The binder covers a surface of β-strands and adjoining loops on a DUF2283 domain-containing protein from unclassified Candidatus Micrarchaeota. All structures and binding outcomes described here are computed, and none comes from an experiment.

Target sequence: MNRMQYDEDSDSLYVTISAKPAYLTAEISPRIGVDVTAEGRPVGVEILEASKVVSDLLQRKVERSEVKRLLCRINEDDAIYLNFTLGSEHAALALPKAYKSPIL

Starting binder sequence: SREEALERLAEILERMHEIRASDDPDEEEWRDALDEMQEILNENFPDHEDLIEKFEKAAKFAKKPGGILFAIRKIIRKLEEKVEKQ

Backbone model:
């Protein structure tokens, strides 16, 4: 499933959660933005400096050439889990199922 | 002026958000917007080659509506900070 796009030159990673249009992007950390619908539901995730983010998740240095082999599965339960696999290594990011915007 | 260039970049970014949010995003309008941002950067910020290079790489990743504008927003914000300190 081609839900993940990685560009080695920019070290940018995009994970598609759904095909619905994005209303805005919520910055959840300096390197992670979440595209959400008008109702606040995640539709995609942009990860900047992805090699550093993955390095933090796996607690070892991960080079860009390794990020090209990264796989991502998404499952929804109590949260939306982005499950990353690199060979035998695993890590996950959890996102809330709804992101509320109380004001415009 | 650099202030006018930043205002124009922000306007284009807002338009790109609108294109991406539409039911049938127009890929030509998307590419035209990226090209216009590139021209504005080259004409007004040639001394910021590091940020222009980051934009070029982000624009390649964001070729289609549905691409990420987060990286572009951060580049514009960095330019705004540099202009305000001058």
């Amino acid at each position: 499933m081609n839900r993940m796009q990685y560009d080695e030159d920019s070290d940018s990673l995009y994970v598609t959660i759904s095909a619905k249009p994005a209303y805005l992007t919520a910055e959840i950390s300096p390197r992670i933005g979440v595209d959400v619908t008008a109702e606040g539901r995640p539709v995609g995730v942009e990860i900047l400096e992805a090699s550093k983010v993955v390095s933090d998740l796996l607690q070892r240095k991960v080079e860009r050439s390794e990020v090209k082999r990264l796989l991502c599965r998404i499952n929804e339960d109590d949260a939306i889990y982005l499950n990353f696999t690199l060979g035998s290594e695993h890590a996950a990011l959890a996102l809330p199922k709804a992101y509320k915007s109380p004001i415009l | 002026s650099r202030e006018e260039a930043l205002e124009r970049l922000a306007e284009i970014l807002e338009r790109m958000h609108e294109i991406r949010a539409s039911d049938d995003p127009d890929e030509e309008e998307w590419r035209d917007a990226l090209d216009e941002m590139q021209e504005i950067l080259n004409e007004n910020f040639p001394d910021h080659e590091d940020l222009i290079e980051k934009f070029e790489k982000a624009a390649k990743f964001a070729k289609k509506p549905g691409g990420i504008l987060f990286a572009i927003r951060k580049i514009i914000r960095k330019l705004e900070e540099k202009v305000e300190k001058q």

The binder is a helical miniprotein of 86 residues. Each round makes substitutions in the parent sequence, meaning the best design so far, and compares the variant with it.

Round 1 makes A58H in helix 3. The starting design has no reliably modelled placement on the target, so no contacts can be assigned to the alanine. Predicted affinity rises, and the variant becomes the parent sequence. H58 rests against target S10 and hydrogen-bonds to target S12. A polar ring that reaches these small hydroxyl side chains probably helps to fix the helix in place, which a methyl group could not do.

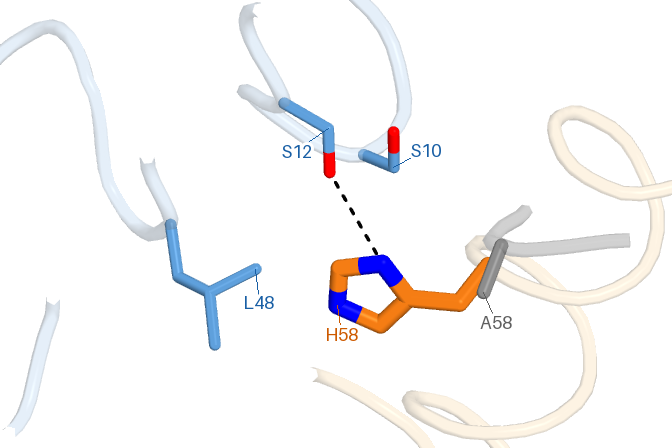
A58H with target S10, S12 and L48; in the close-ups the old side chain is gray, the new one orange and the target's residues blue. Here and below, any dashes link polar atoms that lie close in one sampled model; a bond that most other predictions lack is treated as absent in the text.

Round 2 tests H58R, replacing the histidine that meets target S10 and S12. The variant is expected to be a weaker binder, and H58 stays. The complex can no longer be modelled with confidence. Arginine also donates hydrogen bonds, so the serines seem to suit the shorter reach and compact shape of histidine in particular.

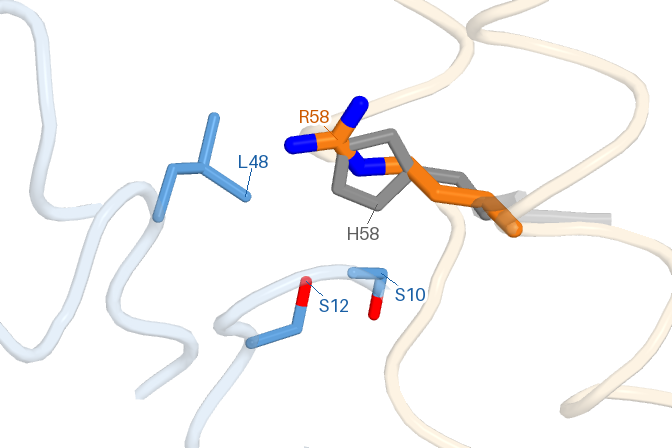
H58R with target S10, S12 and L48.

Round 3 combines R20H+A21M+L69R+F70N. In helix 1, R20 touches target A22, hydrogen-bonds to T25 and forms salt bridges with D35 and E46, while binder A21 lies against target Y23. The backbones of loop residue L69 and of F70, in helix 4, hydrogen-bond to target E46. The F70 ring sits among target T25, E27, R31, I32, G33, E46 and L48. Predicted affinity falls sharply, and the set is dropped. No dependable binding position remains. Losing both the ring and the arginine's salt bridges is a plausible cause, but the substitutions cannot be separated.

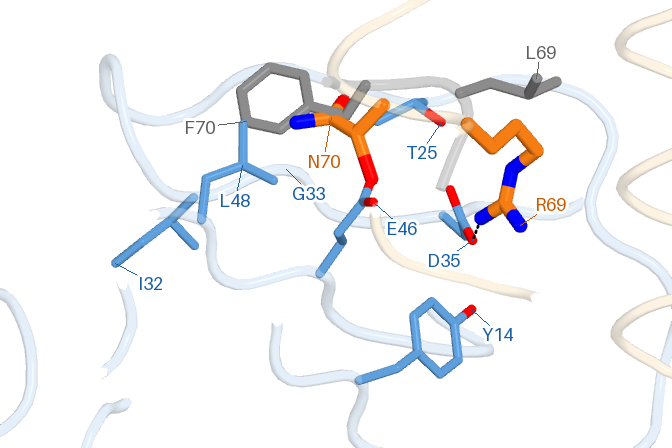
F70N and L69R with target Y14, T25, I32, G33, D35, E46 and L48.

Round 4 introduces R20A+F61Y+F70N+R73N. Besides R20 and F70, this alters F61 of helix 3, which contacts target D7 and S12, and R73 of helix 4, which hydrogen-bonds to the backbone of target T25. A much weaker binder is predicted, and the parent sequence stands. The placement is again uncertain. Both this set and the previous one remove R20 and F70, which suggests that at least one of them anchors the complex.

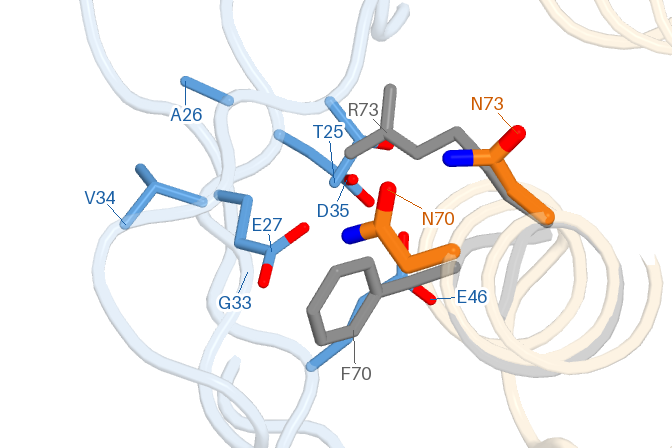
F70N and R73N with target T25, A26, E27, G33, V34, D35 and E46, the designs superimposed.

Round 5 makes P65T in helix 3, where the proline has no consistent contact with the target. Predicted affinity rises by a large margin, and T65 is carried forward. The threonine only grazes target Q5. Elsewhere, binder I68 gains contact with target Y14, and binder K60 loses a salt bridge to target D9. So light a contact hardly explains the gain. More likely, removing the proline restores a backbone amide and lets this part of the helix and the following loop settle against the target.

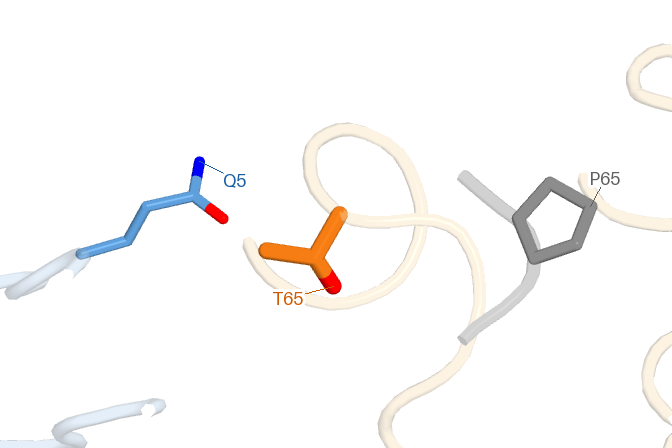
P65T with target Q5, the designs superimposed.

Round 6 pairs F70H+R77Y in helix 4, changing the ring that lies between target T25 and L48 and an arginine that forms a salt bridge with target E27. The variant is expected to be a far weaker binder and is discarded. H70 keeps target E27, E46 and L48 but loses T25, R31, I32 and G33, and Y77 makes no lasting contact. Binder F61 and T65 gain contacts, while I68 leaves target Y14. The smaller, more polar ring and the missing charge pair may both contribute.

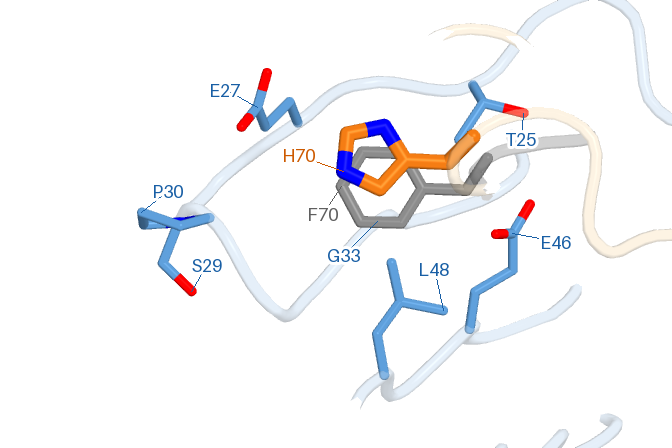
F70H with target T25, E27, S29, P30, G33, E46 and L48.

Round 7 tests F70Y alone, adding a hydroxyl to the ring beside target I32, G33 and L48. Predicted affinity falls, so phenylalanine is retained. Y70 keeps most of the contacts, trades target R31 for P30, and hydrogen-bonds to E27 and to the backbone of S29 and P30. These bonds may not repay the cost of stripping water from the hydroxyl and fitting it in. The site appears to prefer a fully nonpolar ring.

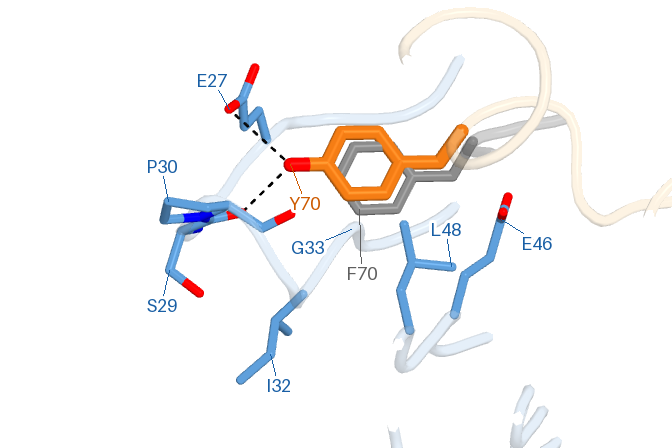
F70Y with target E27, S29, P30, I32, G33, E46 and L48.

Round 8 makes I68Q+A71G. Loop residue I68 leans on target Y14 and E46, and A71 in helix 4 touches target L48. A stronger binder is predicted, and both substitutions enter the parent sequence. Q68 keeps the same partners, while G71 gives up target L48 and forms a backbone hydrogen bond to E46. Removing the methyl may let the start of helix 4 approach that glutamate, although the glutamine could also account for the gain.

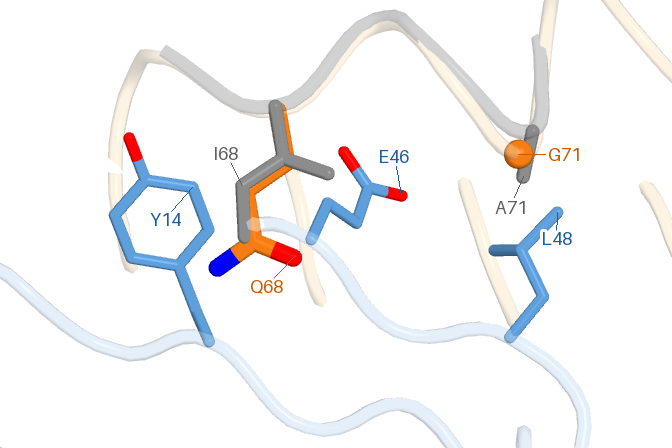
I68Q and A71G with target Y14, E46 and L48.

Round 9 places S22E in a binder loop, where the serine just brushes target P21. Predicted affinity is essentially unchanged, and S22 stays. The glutamate makes the same marginal contact, so its charge apparently finds no partner at this edge of the interface.

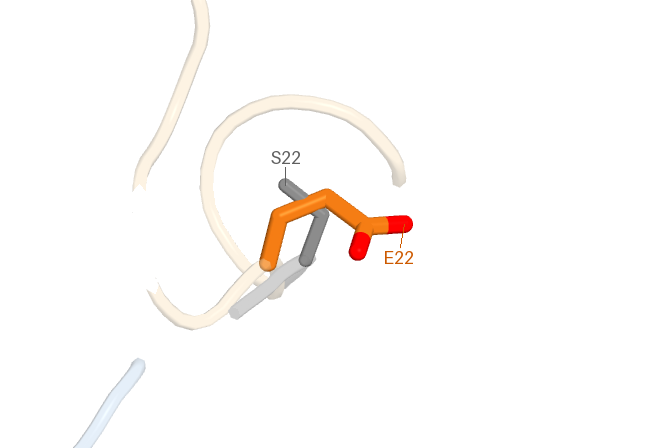
S22E, with no target residue near enough to be drawn.

Round 10 makes K64M in helix 3, at a lysine with no persistent target contact. Predicted affinity falls steeply, and the lysine is kept. M64 does not engage the target either. Binder H58 loses its hydrogen bond to target S12, and Q68 exchanges its packing with target Y14 and E46 for a backbone hydrogen bond to E46, while binder A21 gains target Y23. The effect seems indirect, and the contacts do not show why it arises.

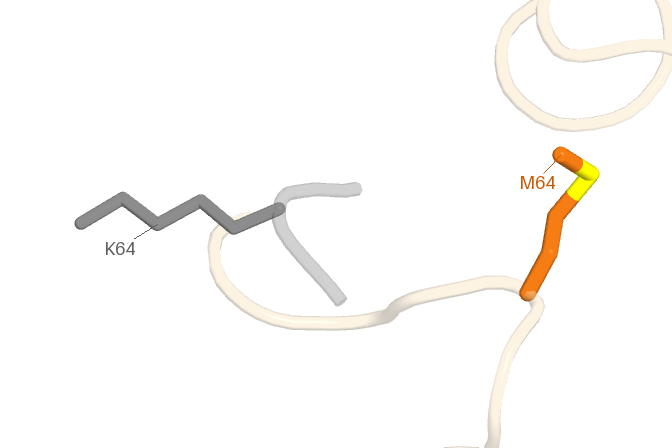
K64M in the superimposed designs, with no target residue near enough to be drawn.

Round 11 combines R73S+K74I in helix 4. R73 hydrogen-bonds to the backbone of target T25. K74 pairs with target E27, hydrogen-bonds to the backbone of P30 and lies along L48. The variant is expected to bind about as well as the parent sequence and is not adopted. S73 has no regular partner, I74 keeps only target L48, and binder F70 gains target P30. The lost polar bonds are either worth little or offset by nonpolar packing.

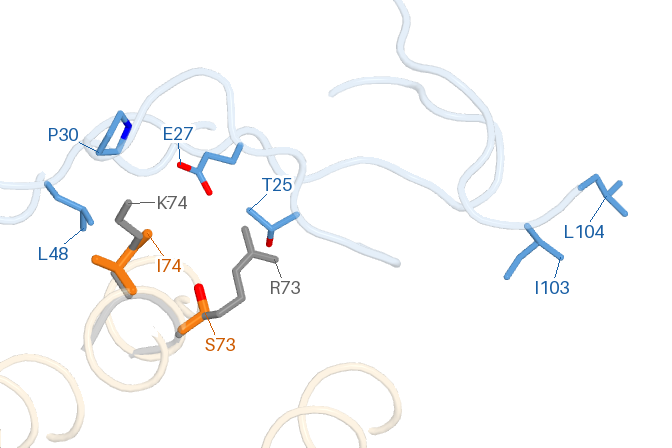
K74I and R73S with target T25, E27, P30, L48, I103 and L104.

Round 12 tests K78Y, at a helix 4 lysine that makes no sustained contact with the target. A much weaker binder is predicted, so K78 remains. The tyrosine finds no partner, and binder Q68 loses contact with target E46. That does little to explain so large a fall, though the lysine's charge may act at a distance on this acidic surface.

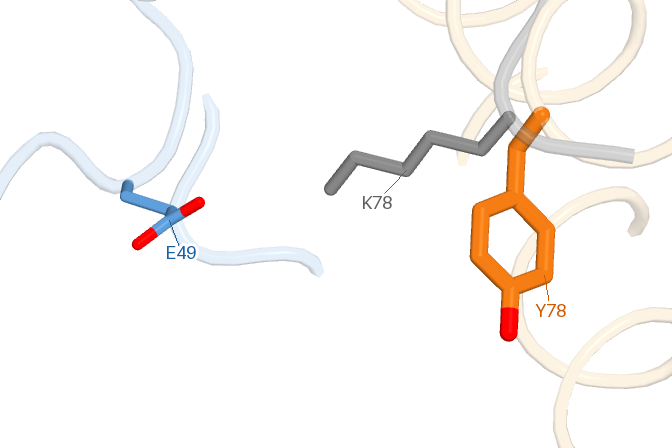
K78Y with target E49.

Round 13 introduces F61S+R77M. F61 now covers target Q5, D7 and S12, and R77 holds its salt bridge to target E27. Predicted affinity falls, and neither substitution is kept. S61 reaches only target D7, M77 merely skims E27, and binder A21 gains target Y23. The reduced coverage of the strands and the lost charge pair are both likely costs, in unknown proportion.

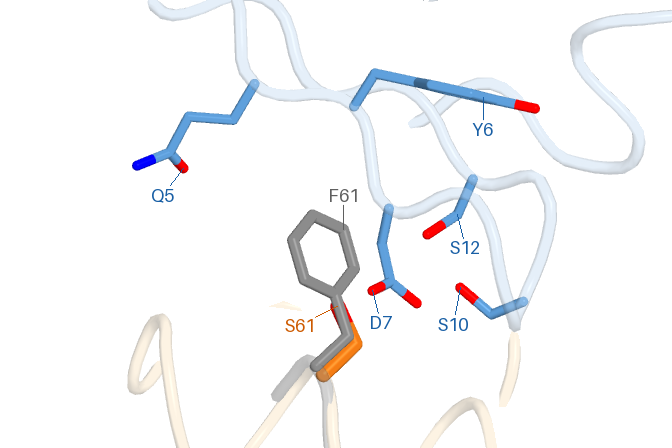
F61S with target Q5, Y6, D7, S10 and S12.

Round 14 makes E14K+G67K+Q68A+K74M. Binder E14, in helix 1, has no stable target contact, and loop residue G67 lightly touches target D35. Q68 meets target Y14 and E46, and K74 meets target E27, P30 and L48. The variant is expected to be a stronger binder and becomes the parent sequence. K67 lies along target Y14 and hydrogen-bonds to T16, while A68 keeps only E46. M74 trades the lysine's polar bonds for nonpolar contact with target P30 and L48, and K14 stays out of contact. Binder F61 extends to target L13 and Y14, and F70 to P30. Broader packing probably helps, but no single substitution can be credited.

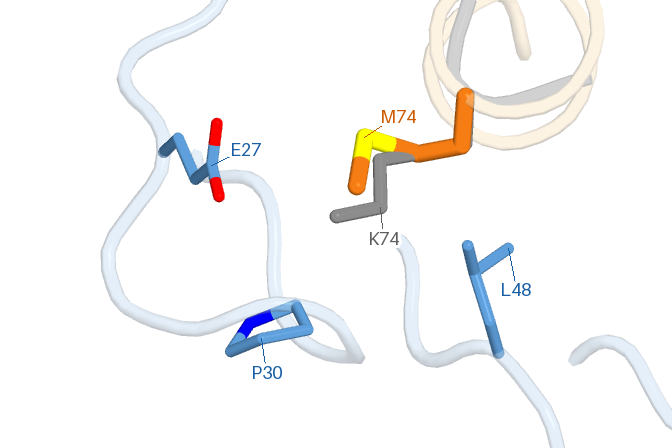
K74M with target E27, P30 and L48.

Round 15 tests K60I, replacing a helix 3 lysine that forms salt bridges with target D7 and D9. Predicted affinity holds roughly level, and K60 stays. The isoleucine makes no regular contact, so these charge pairs seem to add little, perhaps because water competes for them.

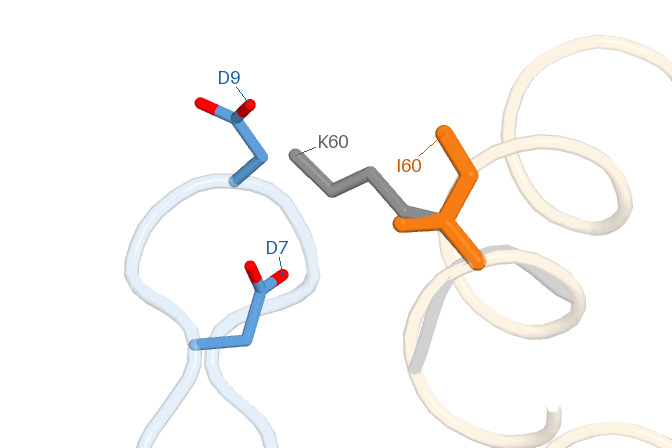
K60I with target D7 and D9.

Round 16 makes L69H in the loop before helix 4, where the leucine's backbone hydrogen-bonds to target E46. A weaker binder is predicted, and L69 is retained. H69 preserves that bond, but binder R20 loses target A22, F70 loses T25, and R73 loses its bond to the T25 backbone. The leucine side chain may help to hold these binder residues in position.

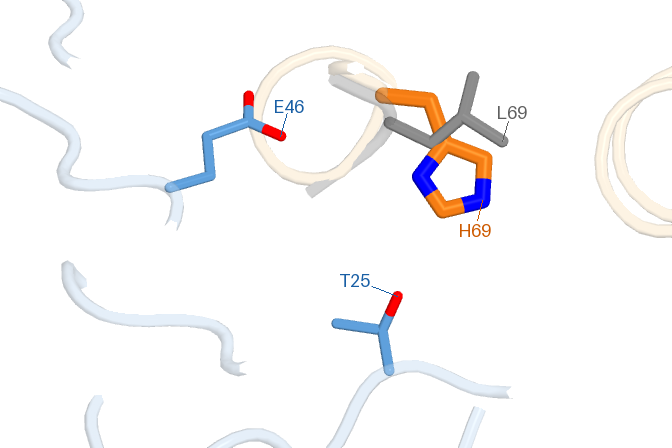
L69H with target T25 and E46.

Round 17 introduces A21W in helix 1, where the alanine makes only glancing contact with target P21, A22 and Y23. Predicted affinity hardly moves, and the parent sequence is unchanged. The tryptophan lies against all of these and reaches target A38. Added contact at this rim apparently brings no net benefit.

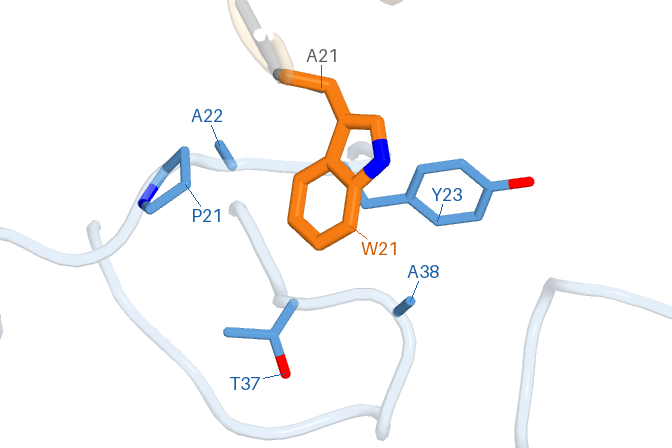
A21W with target P21, A22, Y23, T37 and A38.

Round 18 combines E56R+T65I+A68G+M74I. E56 in helix 3 has no steady partner, T65 touches target Q5, A68 touches target E46, and M74 spans target P30 and L48. The variant is expected to be a comparable binder and is not carried forward. R56 stays out of contact, I65 adds target Y14, and G68 only grazes Y14 and E46. I74 keeps just target L48, and binder F61 loses target L13. These positions may be tolerant, or small gains and losses may cancel.

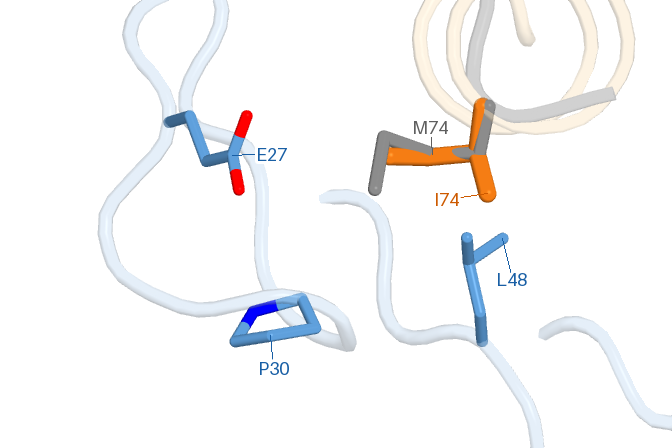
M74I with target E27, P30 and L48.

The best design overall comes from round 14 and differs from the start by E14K+A58H+P65T+G67K+I68A+A71G+K74M. It is expected to be a far stronger binder than the starting design, and its interface is modelled with confidence.

Final binder sequence: SREEALERLAEILKRMHEIRASDDPDEEEWRDALDEMQEILNENFPDHEDLIEKFEKHAKFAKKTGKALFGIRMIIRKLEEKVEKQ

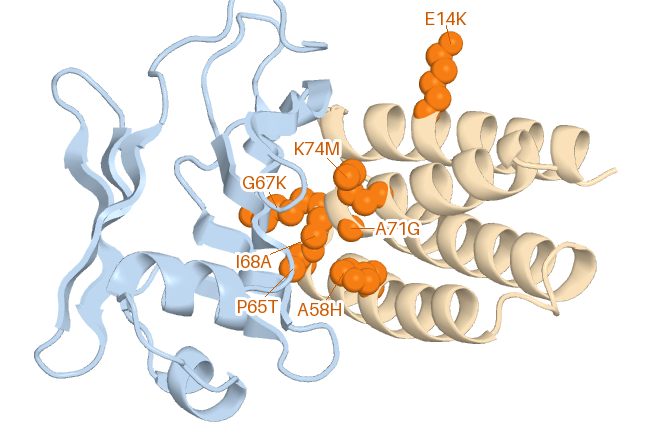
The final complex, with the target in pale blue, the binder in pale orange and the side chains that differ from the start as orange spheres.

The predictions favor an interface centered on binder F70, with a nonpolar aromatic ring set among target T25, E27, P30 to G33, E46 and L48. Beside it, the backbone of binder residues 69 to 71 hydrogen-bonds to target E46, with leucine preferred to histidine at 69. On helix 3 they favor histidine at 58 for target S10 and S12, and threonine in place of proline at 65, where isoleucine also appears tolerated.

Other preferences rest only on combined substitutions. These are a large ring at binder position 61 over target Q5, D7 and S12 to Y14, arginine at 20 for target D35 and at 77 for E27, lysine at 67 for target Y14 and T16, glycine at 71, and a nonpolar side chain at 74 over target L48.

The predictions argue against polar replacements for F70, arginine at 58, and swapping binder K64 or K78 for the bulky uncharged residues tried, even though neither lysine steadily touches the target. They show little return from the salt bridges of binder K60, from extra bulk at 21 or from a negative charge at 22.